# Side-chain replacements in an antibody Fv against IbaG

The target is the bacterial acid stress protein IbaG: MAMESGEIVRLIQESIPDADVRIDDLKGDGDHYAAHVLSASFRGKSRIQQHQMVYKALKGRMGDQLHALALKTDVPAEN

The starting Fv, with VH and VL each numbered sequentially: VH: EVTLKESGPALVKPTQTLTLTCTFSGFSMSTDIVQVGWIRQPPGKALEWLANIDDKDEKYYNPSLKNRLTISKDTSKNQVVLTMTNMDPVDTATYYCARFDVLGTVVWGQGTMVTVSS VL: DIQMTQSPSSLSASVGDRVTITCLASEDIDDFLAWYQQKPGKAPKLLIYAADTLDSGVPSRFSGSGSGTDYTLTISSLQPEDFATYYCQQQYTIPLTFGGGTKVEIK

Every gain, loss or neutral effect described here, like every structure, is a computational estimate rather than a measurement.

## Trial 1: VH K56W + G104K

With K56W in CDR-H2 and G104K in CDR-H3, predicted affinity falls sharply, and the starting design remains the running best. VH Lys56 originally rests against target Arg47, while VH Gly104 grazes target Gln52. Both replacements add bulk, and one brings a charge to a position that had no side chain. The variant cannot be placed reliably on the target, so its contacts cannot show which change matters.

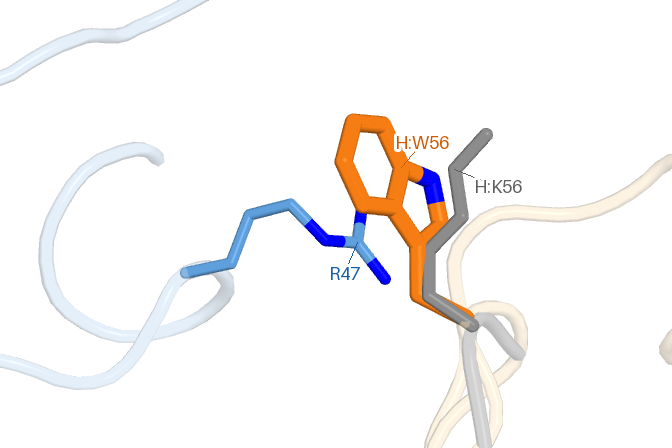
VH K56W, laid onto the earlier design's pose beside target Arg47, with the old side chain gray, the new one orange and the target residue blue. Throughout, dashed lines are the polar contacts of just the one model drawn; the description keeps to bonds found in a majority of the models.

## Trial 2: VH D54S + VL D31R + VL Y92D

Combining D54S in CDR-H2, D31R in CDR-L1 and Y92D in CDR-L3 gives a poorer predicted binder. In the running best, VH Asp54 forms a salt bridge with target Arg47, VL Asp31 lies at the edge of target Lys56, and VL Tyr92 brushes target Lys45 and Gln49. Serine cannot supply the charge for that bridge, and arginine near a lysine may be repelled. With no dependable model of the new complex, both explanations remain inferences.

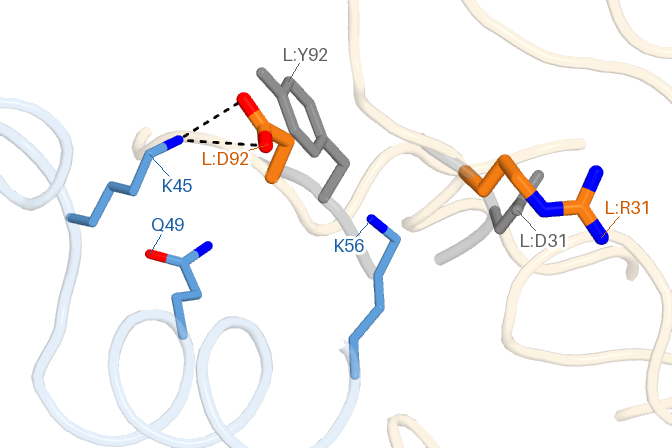
VL Y92D + D31R with target Lys45, Gln49 and Lys56.

## Trial 3: VH K56Y + G104K

The pair K56Y + G104K underperforms in silico. The drop is smaller than in trial 1, suggesting that tyrosine is easier than tryptophan to accommodate beside target Arg47. Again the binding orientation is uncertain. The shared VH Lys104, introduced near target Gln52, is a suspect, but it is not tested alone.

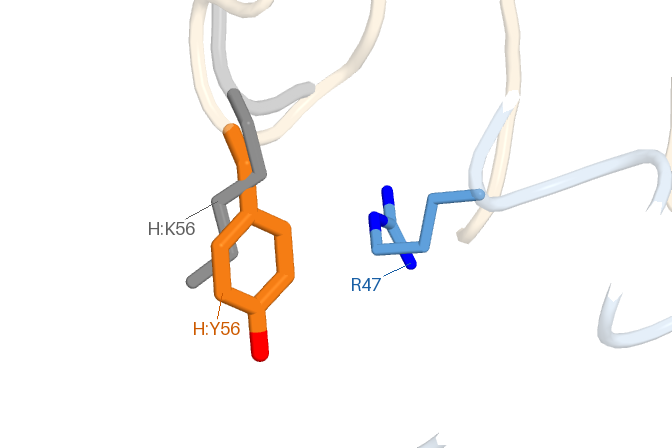
VH K56Y beside target Arg47.

## Trial 4: VH I33V + VH L103Q + VL T93S

The variant carrying I33V in CDR-H1, L103Q in CDR-H3 and T93S in CDR-L3 is predicted to bind more tightly and becomes the running best.

Locally, contact thins. VH Ile33 sat against target His51, whereas valine only skims that residue, Arg47 and Ile48. VH Gln103 gives up leucine's packing against target Tyr55. VL Ser93, like the threonine before it, lightly touches target Gln49, and it also brushes Gly44 and Lys45. Elsewhere, VH Tyr60 gains a hydrogen bond to the backbone of target Arg47, and the backbones of VL Ile94 and target Gly44 form another. The Fv may be settling into a better position, though no single replacement can take the credit.

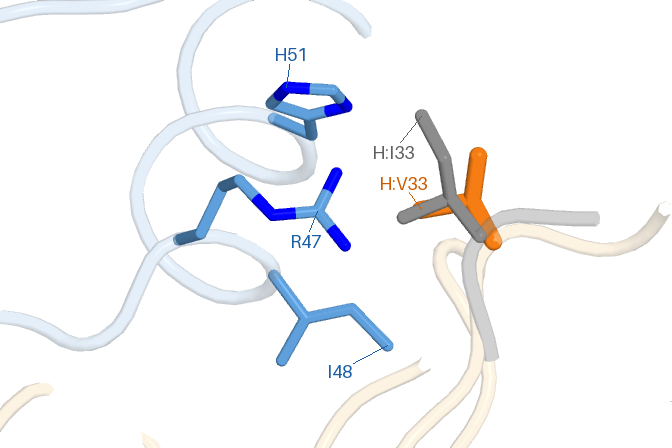
VH I33V with target Arg47, Ile48 and His51.

## Trial 5: VH Y60D + G104M

Predicted affinity is essentially unchanged by Y60D in CDR-H2 together with G104M, and neither is kept. VH Asp60 loses tyrosine's hydrogen bond to the target Arg47 backbone and most of its contact with target Ser46. Meanwhile, VH Met104 packs against target Gln52, which glycine scarcely reached. VH Val33 gains packing with target His51 as VH Val102 loses it with target Ile48. These changes may cancel. Position 104 evidently has room for a long neutral side chain, so size alone is unlikely to explain trials 1 and 3.

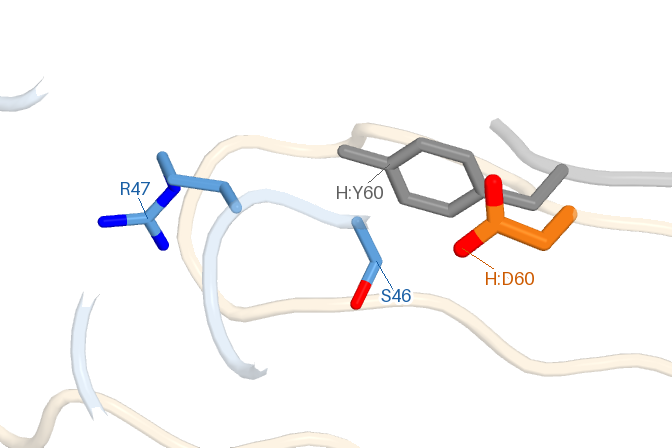
VH Y60D with target Ser46 and Arg47.

## Trial 6: VH D54Q + D55E

The calculation has no real preference between D54Q + D55E and the running best, which stays. Both CDR-H2 aspartates originally form salt bridges with target Arg47. VH Glu55 preserves one, while VH Gln54 packs against target Arg47 and Ile48 and hydrogen-bonds to the latter's backbone. VH Glu58 supplies a new bridge to the arginine, which thus still has two acidic partners. On the other hand, the positive VH Lys56 moves close to it, and VL Ile94 loses its bond to target Gly44.

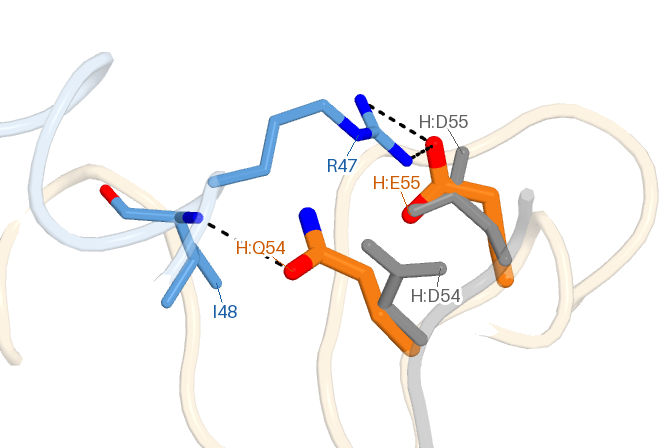
VH D54Q + D55E with target Arg47 and Ile48.

## Trial 7: VL Y92Q

On its own, Y92Q is disfavored by the calculation. VL Tyr92 now lies against target Lys45, whereas glutamine makes only glancing contact with that lysine and target Gln49. An aromatic ring offers a broad surface for lysine's hydrocarbon stem, which glutamine probably cannot match. The bond from VL Ile94 to target Gly44 also disappears, as does VH Val102's packing with target Ile48. New salt bridges from VL Asp31 and Asp52 to target Lys56 and Lys59, respectively, apparently do not compensate.

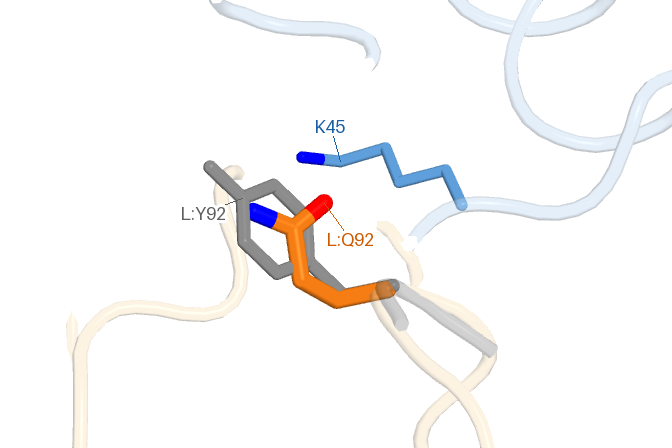
VL Y92Q beside target Lys45.

## Trial 8: VH D55L

The D55L variant is predicted to bind more weakly. VH Asp55 pairs with target Arg47, but leucine finds no lasting partner. VH Glu58 picks up a bridge to the arginine, and VH Val102 gains a backbone hydrogen bond to target Gln52, without making up the loss. Read alongside the tolerated glutamate of trial 6, this suggests that negative charge at VH position 55 matters more than side-chain length.

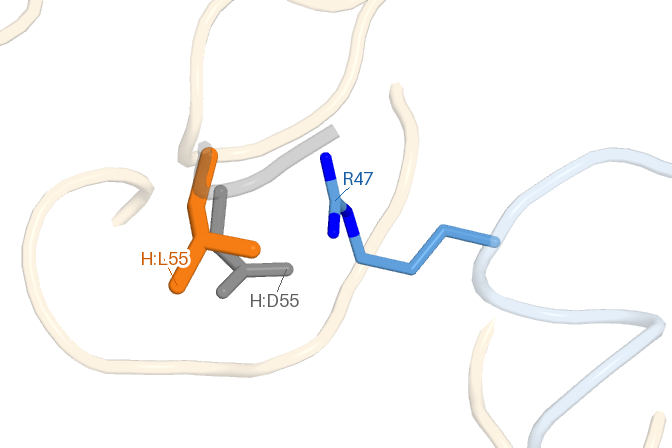
VH D55L beside target Arg47.

## Trial 9: VH K56Y + VL S93K + VL I94T

Predicted affinity falls when VH K56Y accompanies S93K + I94T in CDR-L3. VH Tyr56 leans on target Arg47 as lysine did. VL Thr94, however, loses isoleucine's packing against target Ser46 and its backbone bond to target Gly44, and both new VL residues merely graze target Gln49. Gains elsewhere include a hydrogen bond from VL Tyr92 to target Lys45. Loosening at position 94 is a plausible cause, but the three effects cannot be separated.

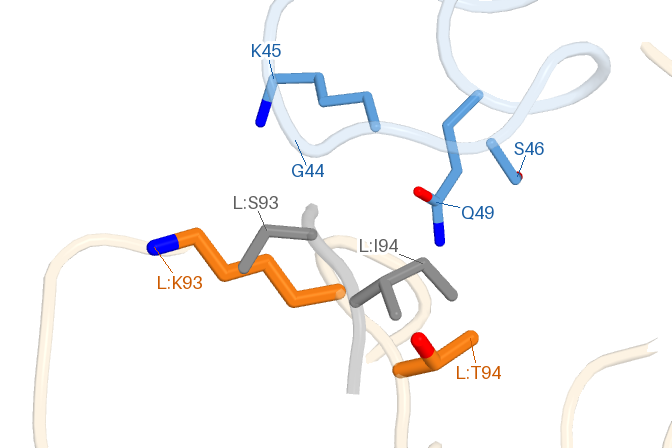
VL I94T + S93K with target Gly44, Lys45, Ser46 and Gln49.

## Trial 10: VL Y92L

Y92L yields a poorer predicted binder. Leucine retains the packing against target Lys45 and adds a backbone hydrogen bond to target Gln49, so the local contacts do not explain the result. Farther away, despite some gains, VH Tyr60 loses its bond to target Arg47, VH Val102 its packing with target Ile48, and VL Phe32 its packing with target Lys56. Tyrosine's shape may help seat the whole Fv.

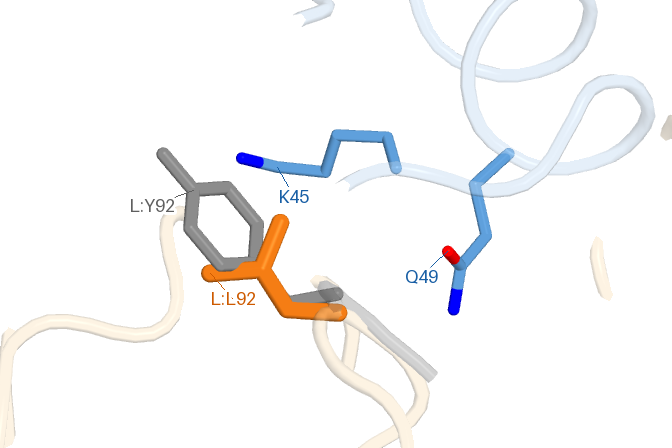
VL Y92L with target Lys45 and Gln49.

## Trial 11: VH V33I + VL Q91A

Together, V33I in CDR-H1 and Q91A in CDR-L3 outperform the running best in silico, and both are carried forward. The contacts offer little explanation. The restored VH Ile33 skims target Arg47, Ile48 and His51 just as valine did. VL Ala91 keeps the hydrogen bond to target Gln49, which uses the binder's backbone and so needs no glutamine side chain. Either replacement, or both, could be responsible.

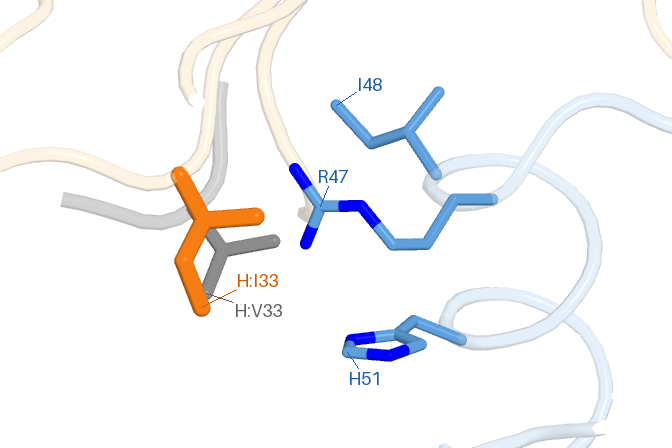
VH V33I with target Arg47, Ile48 and His51.

## Trial 12: VH D54S + VH D55K + VL F32H

The calculation strongly disfavors D54S + D55K in CDR-H2 combined with F32H in CDR-L1. The VH replacements remove both salt bridges to target Arg47 and put a positive charge in their place. Histidine is also smaller and more polar than VL Phe32, which spans target Gln52, Met53 and Lys56. Two parts of the interface are probably disrupted at once, although no trustworthy structure emerges to confirm it.

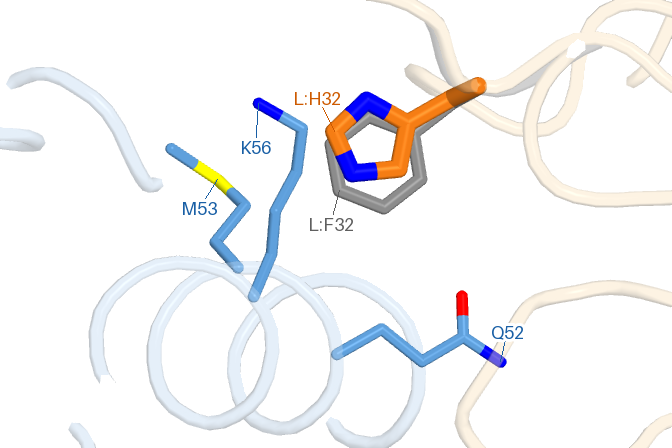
VL F32H, laid onto the earlier design's pose, with target Gln52, Met53 and Lys56.

## Trial 13: VL S93T

Restoring threonine through S93T leaves predicted affinity about level, so serine stays. VL Ser93 has only light contact with target Gly44, Lys45 and Gln49. Threonine, with its extra methyl group, packs against that lysine and makes a backbone hydrogen bond to the glutamine. Additional contacts need not mean tighter predicted binding.

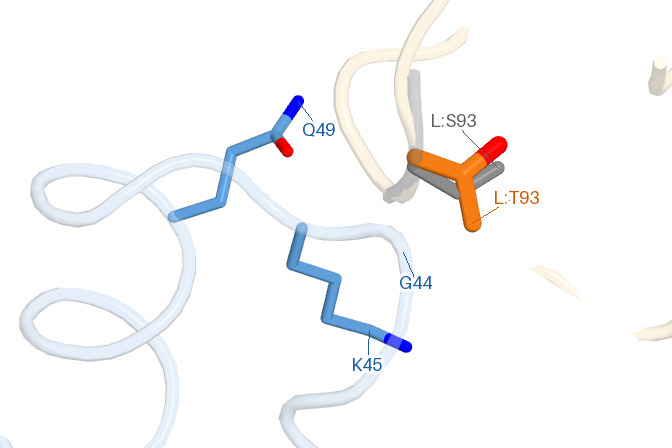
VL S93T with target Gly44, Lys45 and Gln49.

## Trial 14: VH V102F + VL I94N

With V102F in CDR-H3 and I94N in CDR-L3, the design underperforms in silico. VH Val102 contacts both Ile48 and Tyr55 on the target, while phenylalanine keeps only Tyr55. VL Asn94 trades isoleucine's contacts with target Gly44 and Ser46 for a hydrogen bond to target Gln49. VL Ala91 loses its own bond to that glutamine, although VL Tyr92 gains one to target Lys45. Both replacements sacrifice packing, so either may contribute.

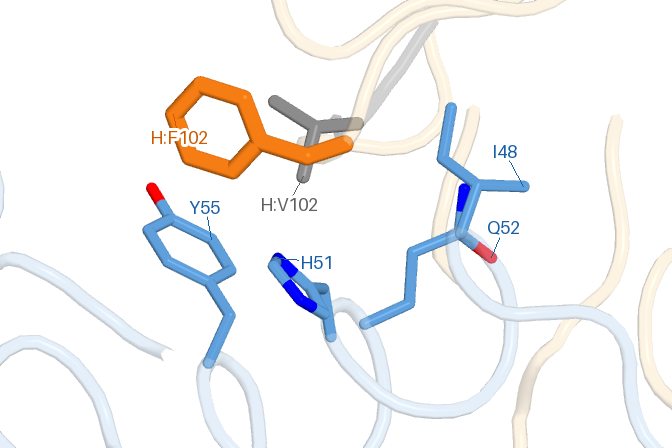
VH V102F with target Ile48, His51, Gln52 and Tyr55.

## Trial 15: VH V102L

Predicted affinity rises with V102L alone, making this the running best. Where valine touched target Ile48 and Tyr55, leucine lies against His51 and Tyr55, one helical turn apart, and makes a backbone hydrogen bond to target Gln52. VH Ile33 takes over the packing against target Ile48. Leucine is longer than valine and branches farther from the backbone, which likely lets it fit against both rings.

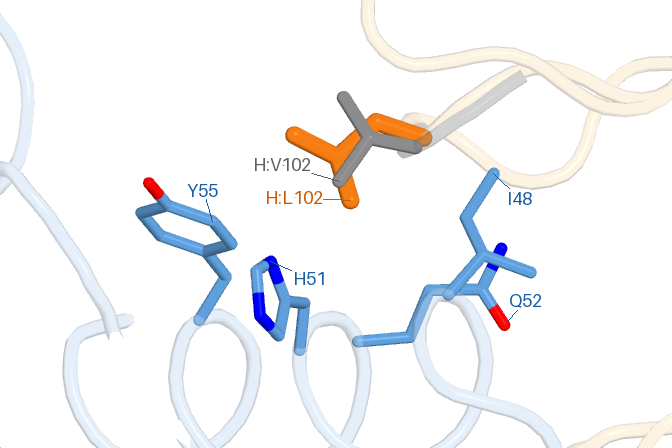
VH V102L with target Ile48, His51, Gln52 and Tyr55.

## Trial 16: VL S93T

Repeated alongside VH Leu102, S93T is again neutral in the calculation and is not kept. This time, serine's light contacts give way to a hydrogen bond to the backbone of target Gly44 and another from the binder's backbone to target Gln49. Such bonds may do little more than replace those the same groups make with water.

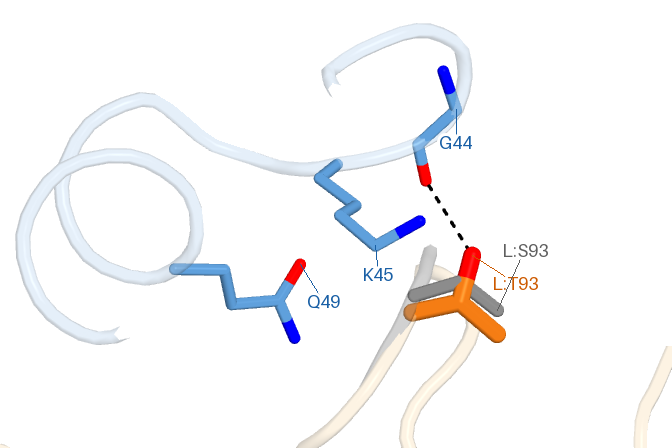
VL S93T beside target Gly44, Lys45 and Gln49.

## Trial 17: VL S93N

S93N gives a comparable predicted binder, leaving the running best in place. Where serine only brushed the target, VL Asn93 hydrogen-bonds to target Lys45 and, through its backbone, to target Gln49. As with threonine, the extra bonds bring no clear benefit, suggesting that several small polar residues serve equally well here.

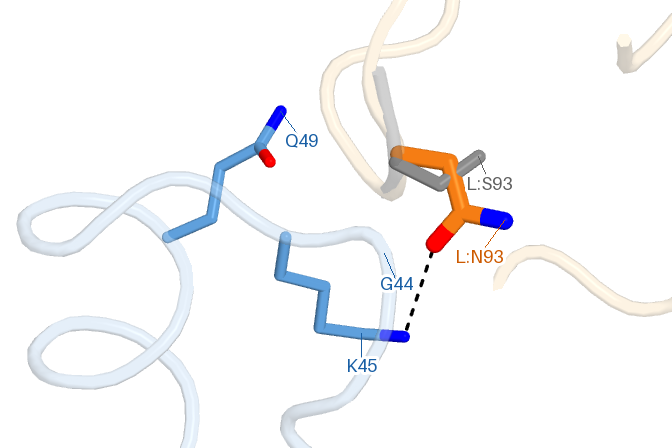
VL S93N with target Gly44, Lys45 and Gln49.

## The final design and what the predictions favor

The overall best is the design from trial 15: VH: EVTLKESGPALVKPTQTLTLTCTFSGFSMSTDIVQVGWIRQPPGKALEWLANIDDKDEKYYNPSLKNRLTISKDTSKNQVVLTMTNMDPVDTATYYCARFDLQGTVVWGQGTMVTVSS VL: DIQMTQSPSSLSASVGDRVTITCLASEDIDDFLAWYQQKPGKAPKLLIYAADTLDSGVPSRFSGSGSGTDYTLTISSLQPEDFATYYCQQAYSIPLTFGGGTKVEIK

It is a far better predicted binder than the start, with a confidently modelled interface. It carries VH V102L + L103Q and VL Q91A + T93S, with VH position 33 back at isoleucine.

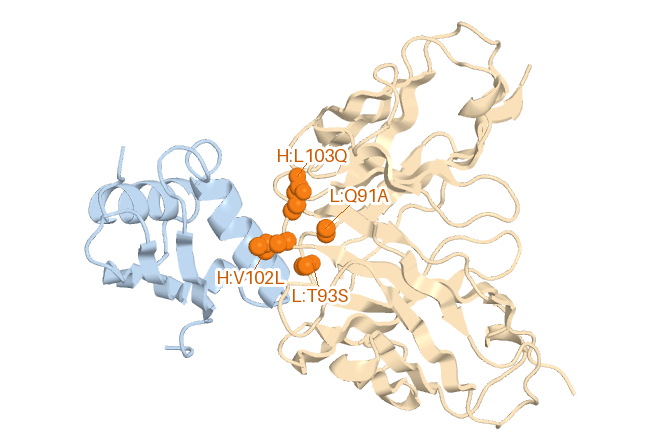
The whole final complex, with the target pale blue, the binder pale orange and the side chains that differ from the start as orange spheres.

Around target Arg47, the predictions favor an acidic CDR-H2. VH Asp54 and Asp55 supply the salt bridges, and a glutamine and glutamate pair is tolerated in their place. Every variant lacking an acid at VH position 55 is disfavored.

Along the target helix, they favor well-fitted nonpolar side chains: VH Leu102 against His51 and Tyr55, VH Ile33 against Ile48, and VL Phe32 across Gln52, Met53 and Lys56, with VL Asp30 pairing with that lysine. Of these, only the leucine is tested in isolation.

At the target loop from Gly44 to Ser46, they favor tyrosine over glutamine or leucine at VL position 92. They also appear to favor VL Ile94, although its polar substitutes come only with other changes. VL position 91 bonds through its backbone and can be small, while position 93 accepts serine, threonine or asparagine.

On the weaker evidence of combined replacements, the predictions argue against lysine at VH position 55 or 104 and against large aromatic rings at VH position 56 or 102. They also give no reason to trade established packing for extra hydrogen bonds or salt bridges.